Client: Which surface of the target, a bacterial phosphate acetyltransferase, does this nanobody cover?

The target sequence is: MEIGQSAELRRRIGAAELAGFAALSGGPVPRHVPGPMLAALVSHLLGVELPGPGTNYLKQDLAFPAPAPPDTELTARVEITRLRPESRLVDLWASCRLPDGTVVCEGRALVKAPAEAFCRS

The starting nanobody is: EVQLVESGGGVVQPGGSLRLSCAASGFTISEYAIYWYRQAAGIERELIASIEPPSYPYYVDSVKGRFTISRDNSENTMYLQMNSLRAEDTGLYYCAKYDPALGYMRGGPSDDGFVWGQGTLVTVSS

Modelled complex:
């Protein structure tokens, strides 16, 4: 792993997903993609792509500067900002954007990565 | 206190170039996403570019290939190099940072939760 390394995904969240969220949370169906669902896209990137499987999510500080409409392609991205290999700590910047560039999620993640993620360092 | 100050605006011919500066205080510019917006007369502010930590630039299609965002961490300053300027690039240019504390405030200085600079005027005219 190196500083500036990144991963991204594209995801569309529609009525079926929002209805499922409402059923799980016990509330009304949201008119916008809720913050926890945007955060879940970030968690997916961290746990599947970068650093990937075996990663423990330690802290996050995420904000939601604009509402995310449903049925719009979201681009979630994480990028390594700092590495502490001795502690297996990885700091990342996270974001989610609409197709027009509007930021609907931004902030920081701190994770503990598995030792094999550092095999080249 | 978080503050942003833009500079470097001016009058330029079509096809010309300008470099804008965004000097930051009260925070470390390399630790946050910083945004460039512009506002033409009678139009809402529009995002044009941003830089995410550590150095990832983003550009909207209308400026991609013409504008380059960068920063000098030792000066705590972000830059926007604008090349091949067009008449539609005329407007007030703002840099901005999202502040979650302002996003929760009712009736605060920014209803959108962003800290804005005062803006620097760019005029592209023949």
């Amino acid at each position: 792993m190196e500083i500036g390394q990144s991963a991204e995904l594209r995801r569309r969240i529609g009525a079926a997903e929002l209805a499922g969220f409402a059923a799980l949370s016990g509330g009304p169906v949201p008119r916008h993609v809720p913050g926890p669902m945007l955060a879940a896209l970030v968690s997916h990137l961290l746990g599947v792509e970068l650093p990937g499987p075996g990663t423990n999510y330690l802290k996050q500080d995420l904000a939601f500067p604009a509402p995310a409409p449903p049925d719009t392609e979201l681009t979630a991205r994480v990028e390594i900002t700092r590495l502490r290999p001795e502690s297996r700590l990885v700091d990342l910047w996270a974001s989610c954007r609409l197709p027009d560039g509007t930021v609907v999620c931004e902030g920081r993640a701190l994770v503990k990565a598995p030792a094999e993620a550092f095999c080249r360092s | 206190e978080v503050q942003l100050v833009e500079s470097g605006g001016g009058v330029v011919q079509p096809g010309g170039s300008l470099r804008l500066s965004c000097a930051a205080s009260g925070f470390t510019i390399s630790e946050y996403a910083i945004y460039w917006y512009r506002q033409a007369a009678g139009i809402e502010r529009e995002l044009i570019a941003s830089i995410e930590p550590p150095s990832y630039p983003y550009y909207v299609d209308s400026v991609k290939g013409r504008f380059t965002i960068s920063r000098d961490n030792s000066e705590n300053t972000m830059y926007l190099q604008m090349n091949s300027l067009r008449a539609e690039d005329t407007g007030l240019y703002y840099c901005a940072k999202y502040d979650p504390a302002l996003g929760y405030m009712r009736g605060g200085p920014s209803d959108d939760g962003f800290v804005w600079g005062q803006g620097t005027l760019v005029t592209v005219s023949s």

Consultant: It covers several strands and their neighboring loops. With each chain numbered sequentially, not by an antibody scheme, CDR1 and CDR2 surround target W93, R97 and E106, while CDR3 rests on target A63 and P65. All structures and binding effects here are computed, and only experiments could confirm them.

Client: Each trial is compared with the baseline, the best design so far. Would a variant with A to F at position 33 outcompete the starting design?

Consultant: No, it is predicted to lose badly. A33 in CDR1 sits against target W93, and with phenylalanine no reliable complex emerges. The rigid ring is probably too bulky there.

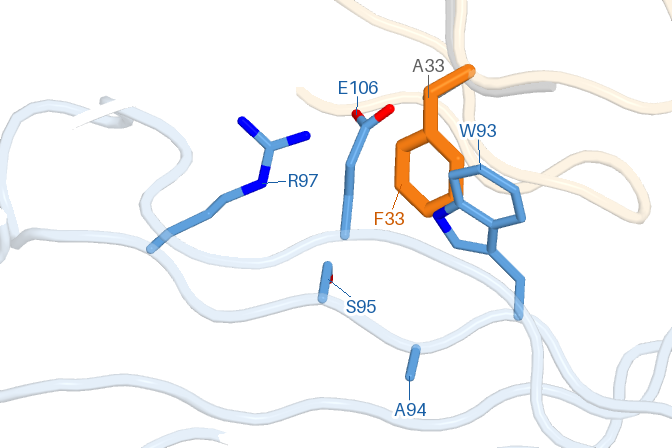
A to F at position 33 on the earlier pose, with the old side chain gray, the new one orange, and target residues including W93 and E106 blue. In every panel, a dashed line is a polar contact in that particular model; only those that persist from model to model count as bonds in the text.

Client: With G to S at position 103, would the complex be more or less stable?

Consultant: More stable, by prediction, so this becomes the baseline. Neither residue at this CDR3 position touches the target steadily, so the contacts don't explain the gain.

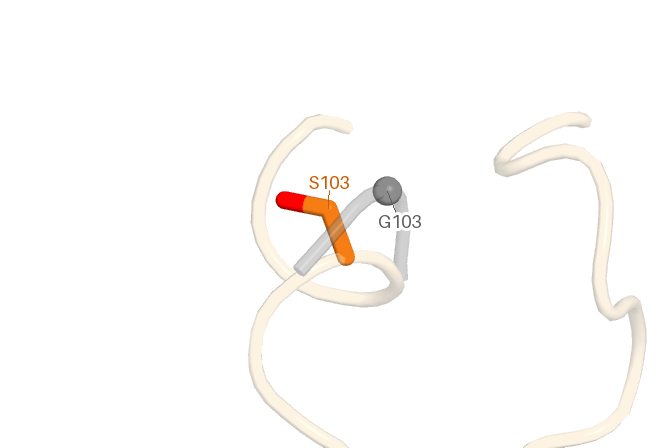
G to S at position 103, with no target residue near enough to draw.

Client: Does F to V at position 114 strengthen or weaken the complex?

Consultant: It weakens the modelled complex greatly. F114 in CDR3 lies against target P65, which the shorter valine apparently cannot reach. Binder Y98 also trades target A63 for E106, among other shifts.

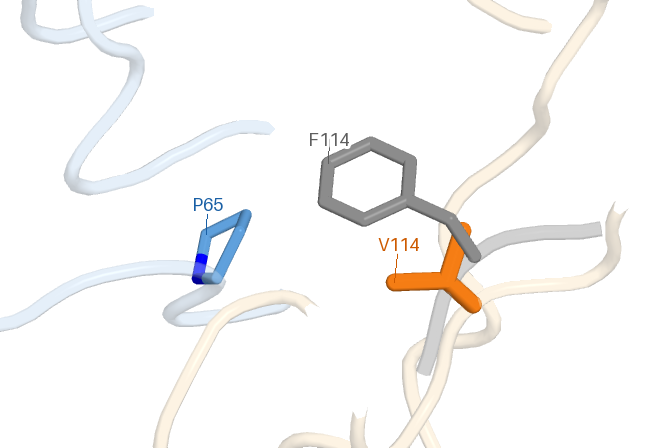
F to V at position 114, beside target P65.

Client: Hypothetically, would A to L at position 33, Y to W at position 58 and G to W at position 107 make binding worse or better?

Consultant: Better, in the prediction, and all three carry forward. L33 keeps target W93 and also reaches V103 and E106. W58 gives up tyrosine's hydrogen bond to the target G101 backbone but spreads over D100 as well as R97 and G101. W107 has no steady contact here. Broader packing may be the reason, though no single mutation can take the credit.

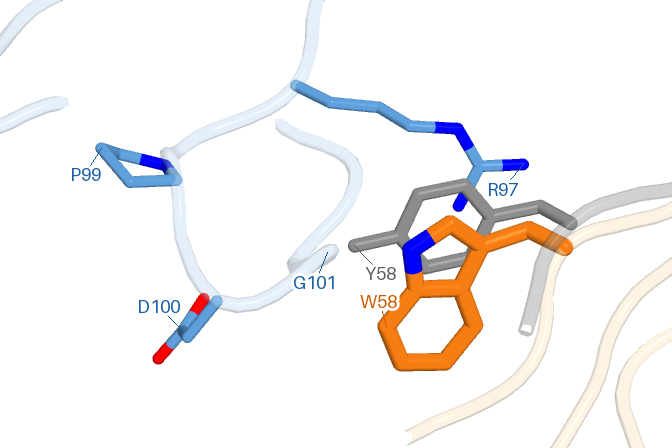
Y to W at position 58, near target R97, D100 and G101.

Client: Would P to K at position 54 outcompete that baseline?

Consultant: No, it is expected to lose. P54 in CDR2 rests on target E79. Lysine adds target I3, G4 and T81 and a backbone hydrogen bond to E79. However, binder E52, while gaining a salt bridge to target R77, approaches the like-charged E79, and binder W58 leaves target R97. Proline may hold the loop in a more suitable shape.

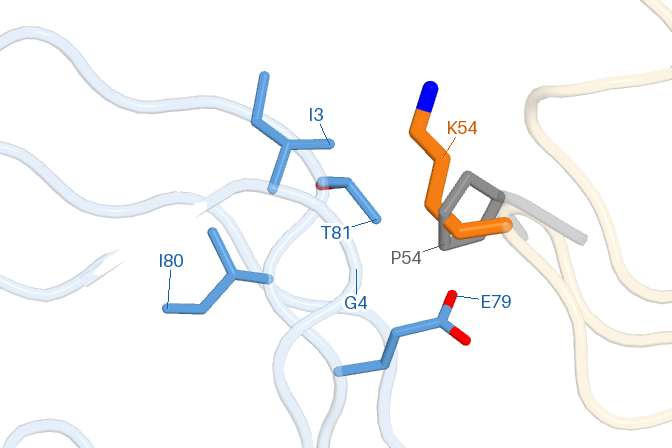
P to K at position 54, near target I3, G4, E79 and T81.

Client: How stable would the complex be with Y to D at position 32, Y to D at position 35 and Y to V at position 56?

Consultant: Far less stable, as computed, with no dependable binding arrangement. In the baseline, Y35 touches target V103 and hydrogen-bonds to E106, Y56 leans on target R77, and Y32 grazes target W93. Aspartate near E106 could be repelled, but three rings vanish together.

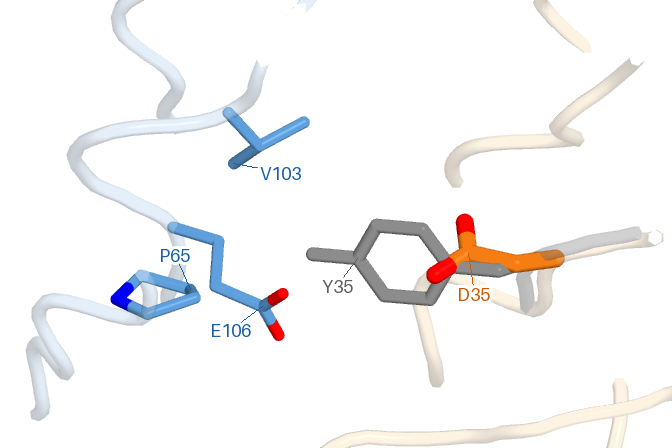
Y to D at position 35 on the earlier pose, with target P65, V103 and E106.

Client: Does E to Y at position 52 strengthen or weaken the complex?

Consultant: It is predicted to weaken it sharply. E52 lies against target W93, hydrogen-bonds to S95 and forms a salt bridge with R97. With tyrosine the binder cannot be placed confidently, probably because a bulky neutral ring replaces a well-matched charge.

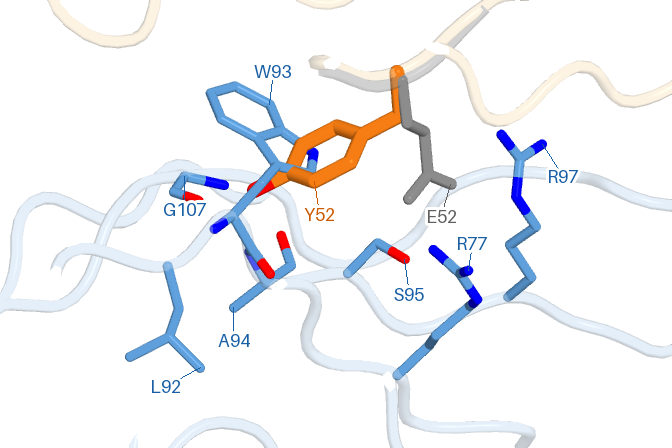
E to Y at position 52 on the earlier pose, with target W93, S95 and R97.

Client: Would Y to F at position 32, Y to E at position 56 and Y to V at position 98 make a worse binder or a better one?

Consultant: Much worse, by prediction, with no settled pose. Y98 spans target A63, F64 and P65, which valine probably cannot cover. Losing Y56's ring against target R77 may also matter, as may the subtler change beside target W93.

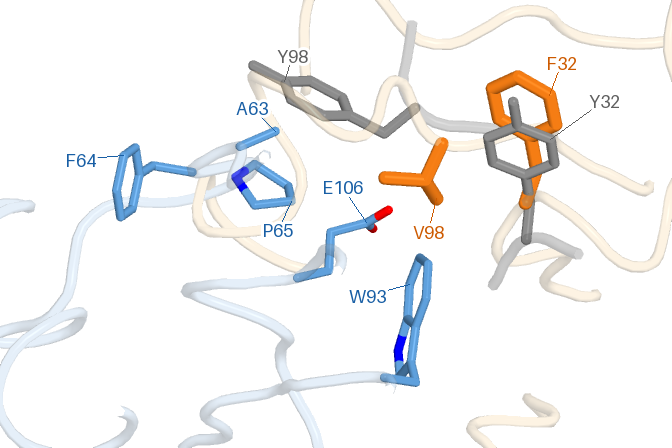
Y to V at position 98 and Y to F at position 32 on the earlier pose, with target A63, F64, P65 and W93.

Client: Would F to R at position 114 outcompete the baseline?

Consultant: No, the modelled variant loses. F114 only brushes target P65 in this baseline, as does arginine. Binder P109 gains target A66 and P67 while binder Y98 loses F64, so the contacts offer no clear explanation.

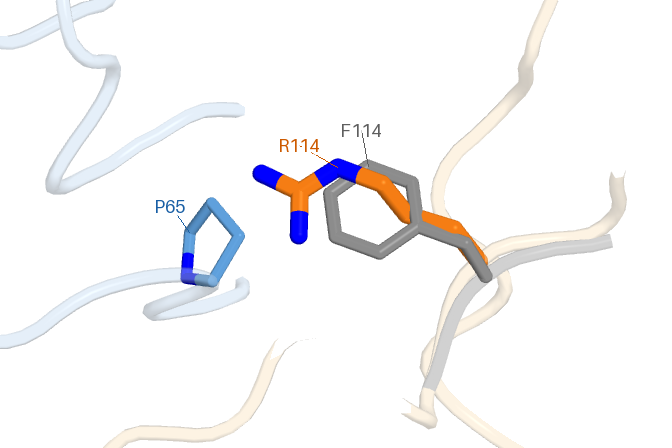
F to R at position 114, beside target P65.

Client: If P to A at position 54, W to R at position 58 and F to N at position 114 went in, would stability rise or fall?

Consultant: Predicted stability falls steeply, and no convincing complex forms. Arginine would replace W58's broad ring with a positive charge beside target R97, possibly repelling it. The other mutations may disturb packing at target E79 and P65.

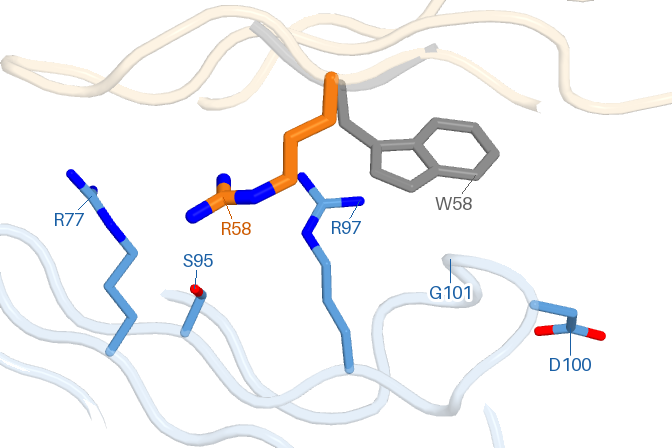
W to R at position 58 on the earlier pose, with target R97, D100 and G101.

Client: Do L to F at position 33, S to R at position 50 and Y to F at position 56 strengthen or weaken the complex?

Consultant: They weaken it severely in the prediction, leaving the pose uncertain. S50 hydrogen-bonds to target R97, where arginine would bring bulk and like charge. Phenylalanine at 33 already fares badly alone, and the effect of removing Y56's hydroxyl near target R77 can't be separated.

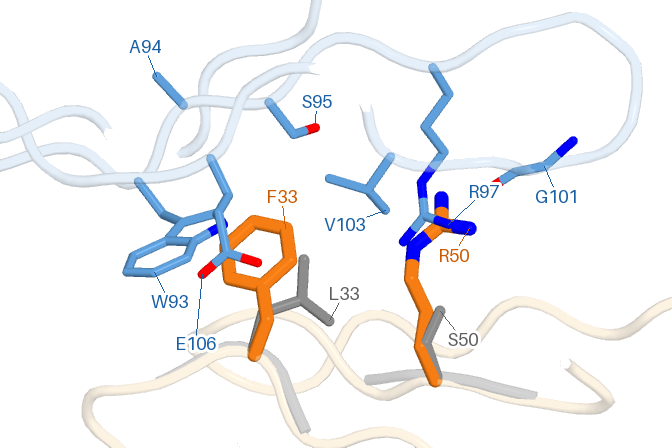
L to F at position 33 and S to R at position 50 on the earlier pose, with target W93, R97 and E106.

Client: Would E to R at position 31, Y to A at position 32 and Y to W at position 56 make binding worse or better?

Consultant: Far worse, as modelled, with no trustworthy placement. E31 and Y32 only skim target W93, and E31 also R108, while Y56 rests on target R77. Tryptophan might not fit there, or CDR1 might lose its shape.

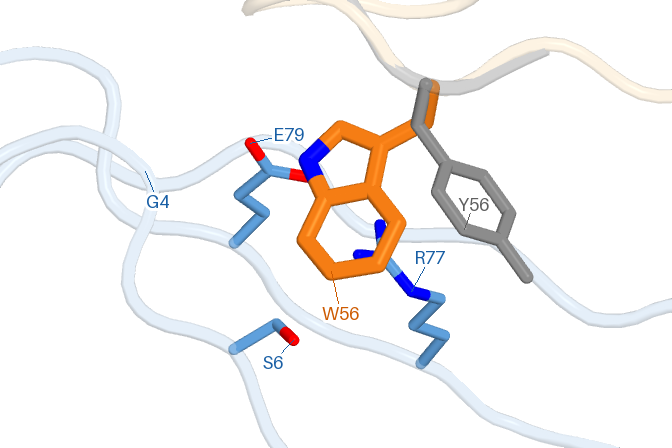
Y to W at position 56 on the earlier pose, with target R77 and E79.

Client: Would L to V at position 33, P to V at position 53 and P to L at position 54 outcompete the baseline?

Consultant: No, a heavy loss is expected, without a clear binding mode. L33 and P53 both press on target W93, and P54 on target E79. Shortening the leucine and removing two prolines plausibly loosens both the packing and CDR2.

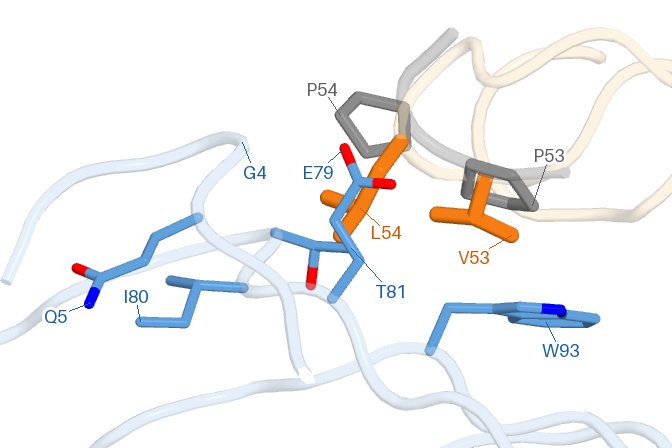
P to L at position 54 and P to V at position 53 on the earlier pose, with target E79, T81 and W93.

Client: With L to E at position 33, is the complex more or less stable?

Consultant: Much less stable, by computation, and no reliable pose remains. Leucine nestles among target W93, V103 and E106. Glutamate would probably bury a negative charge beside another.

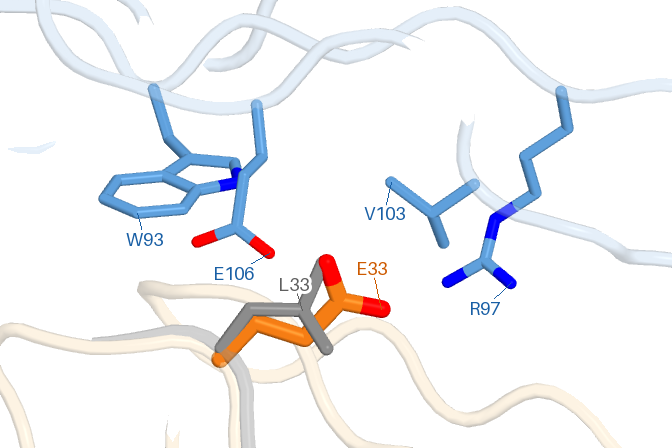
L to E at position 33 on the earlier pose, with target W93, V103 and E106.

Client: Does G to V at position 108 strengthen or weaken the complex?

Consultant: It strengthens the predicted complex and joins the baseline. Neither residue holds a target contact, but binder P109 gains target A66 and P67, and binder S110 forms a backbone-to-backbone hydrogen bond with target F64, which binder Y98 releases. Replacing flexible glycine may steady CDR3 against this loop.

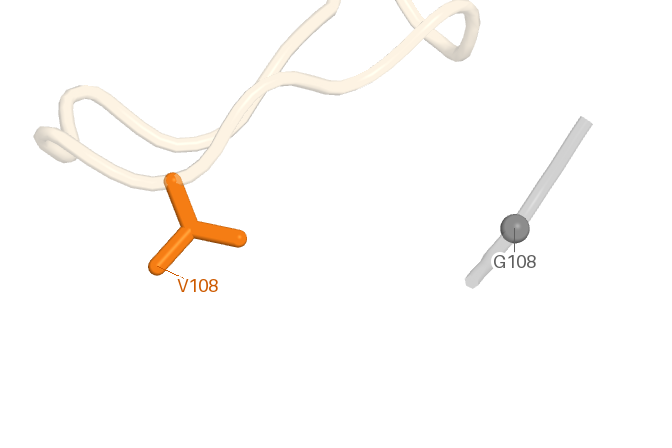
G to V at position 108, with the old binder laid onto the new pose and no target residue near enough to draw.

Client: Would E to Y at position 52, P to A at position 54 and M to D at position 105 make binding worse or better?

Consultant: Far worse, according to the prediction. Y52 hydrogen-bonds to target S95 and R97 but cannot replace the salt bridge, and binder L33 loses target V103 and E106. A54 still touches target E79, and position 105 has no steady contact either way. The result fits tyrosine's poor showing alone, though the others may contribute.

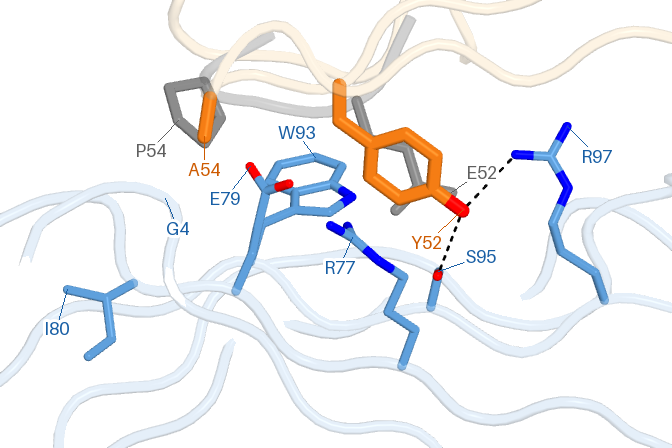
E to Y at position 52 and P to A at position 54, near target E79, W93, S95 and R97.

Client: Which design is best overall?

Consultant: The one with L33, W58, S103, W107 and V108, predicted to bind far better than the start. In its confidently modelled interface, W107 now lies against target G35, P36 and F64.

Its sequence is: EVQLVESGGGVVQPGGSLRLSCAASGFTISEYLIYWYRQAAGIERELIASIEPPSYPWYVDSVKGRFTISRDNSENTMYLQMNSLRAEDTGLYYCAKYDPALSYMRWVPSDDGFVWGQGTLVTVSS

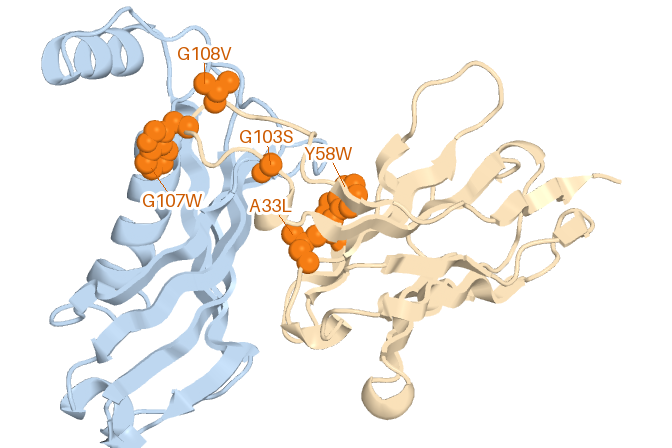
The final complex, with the target pale blue, the binder pale orange and side chains differing from the start as orange spheres.

Client: What does this target want from a binder?

Consultant: The predictions favor a medium-sized hydrophobic side chain at 33 against target W93 and V103, glutamate at 52 paired with target R97, proline over lysine at 54, and phenylalanine at 114 by target P65. They also favor serine at 103 and valine at 108 over glycine, apparently indirectly. The favored design has small, polar S50, rigid P53 and aromatic rings at 35, 56, 58, 98 and 107, though these positions are only varied in combinations. The predictions argue against phenylalanine or glutamate at 33, tyrosine at 52, valine or arginine at 114, and removing several interface rings at once.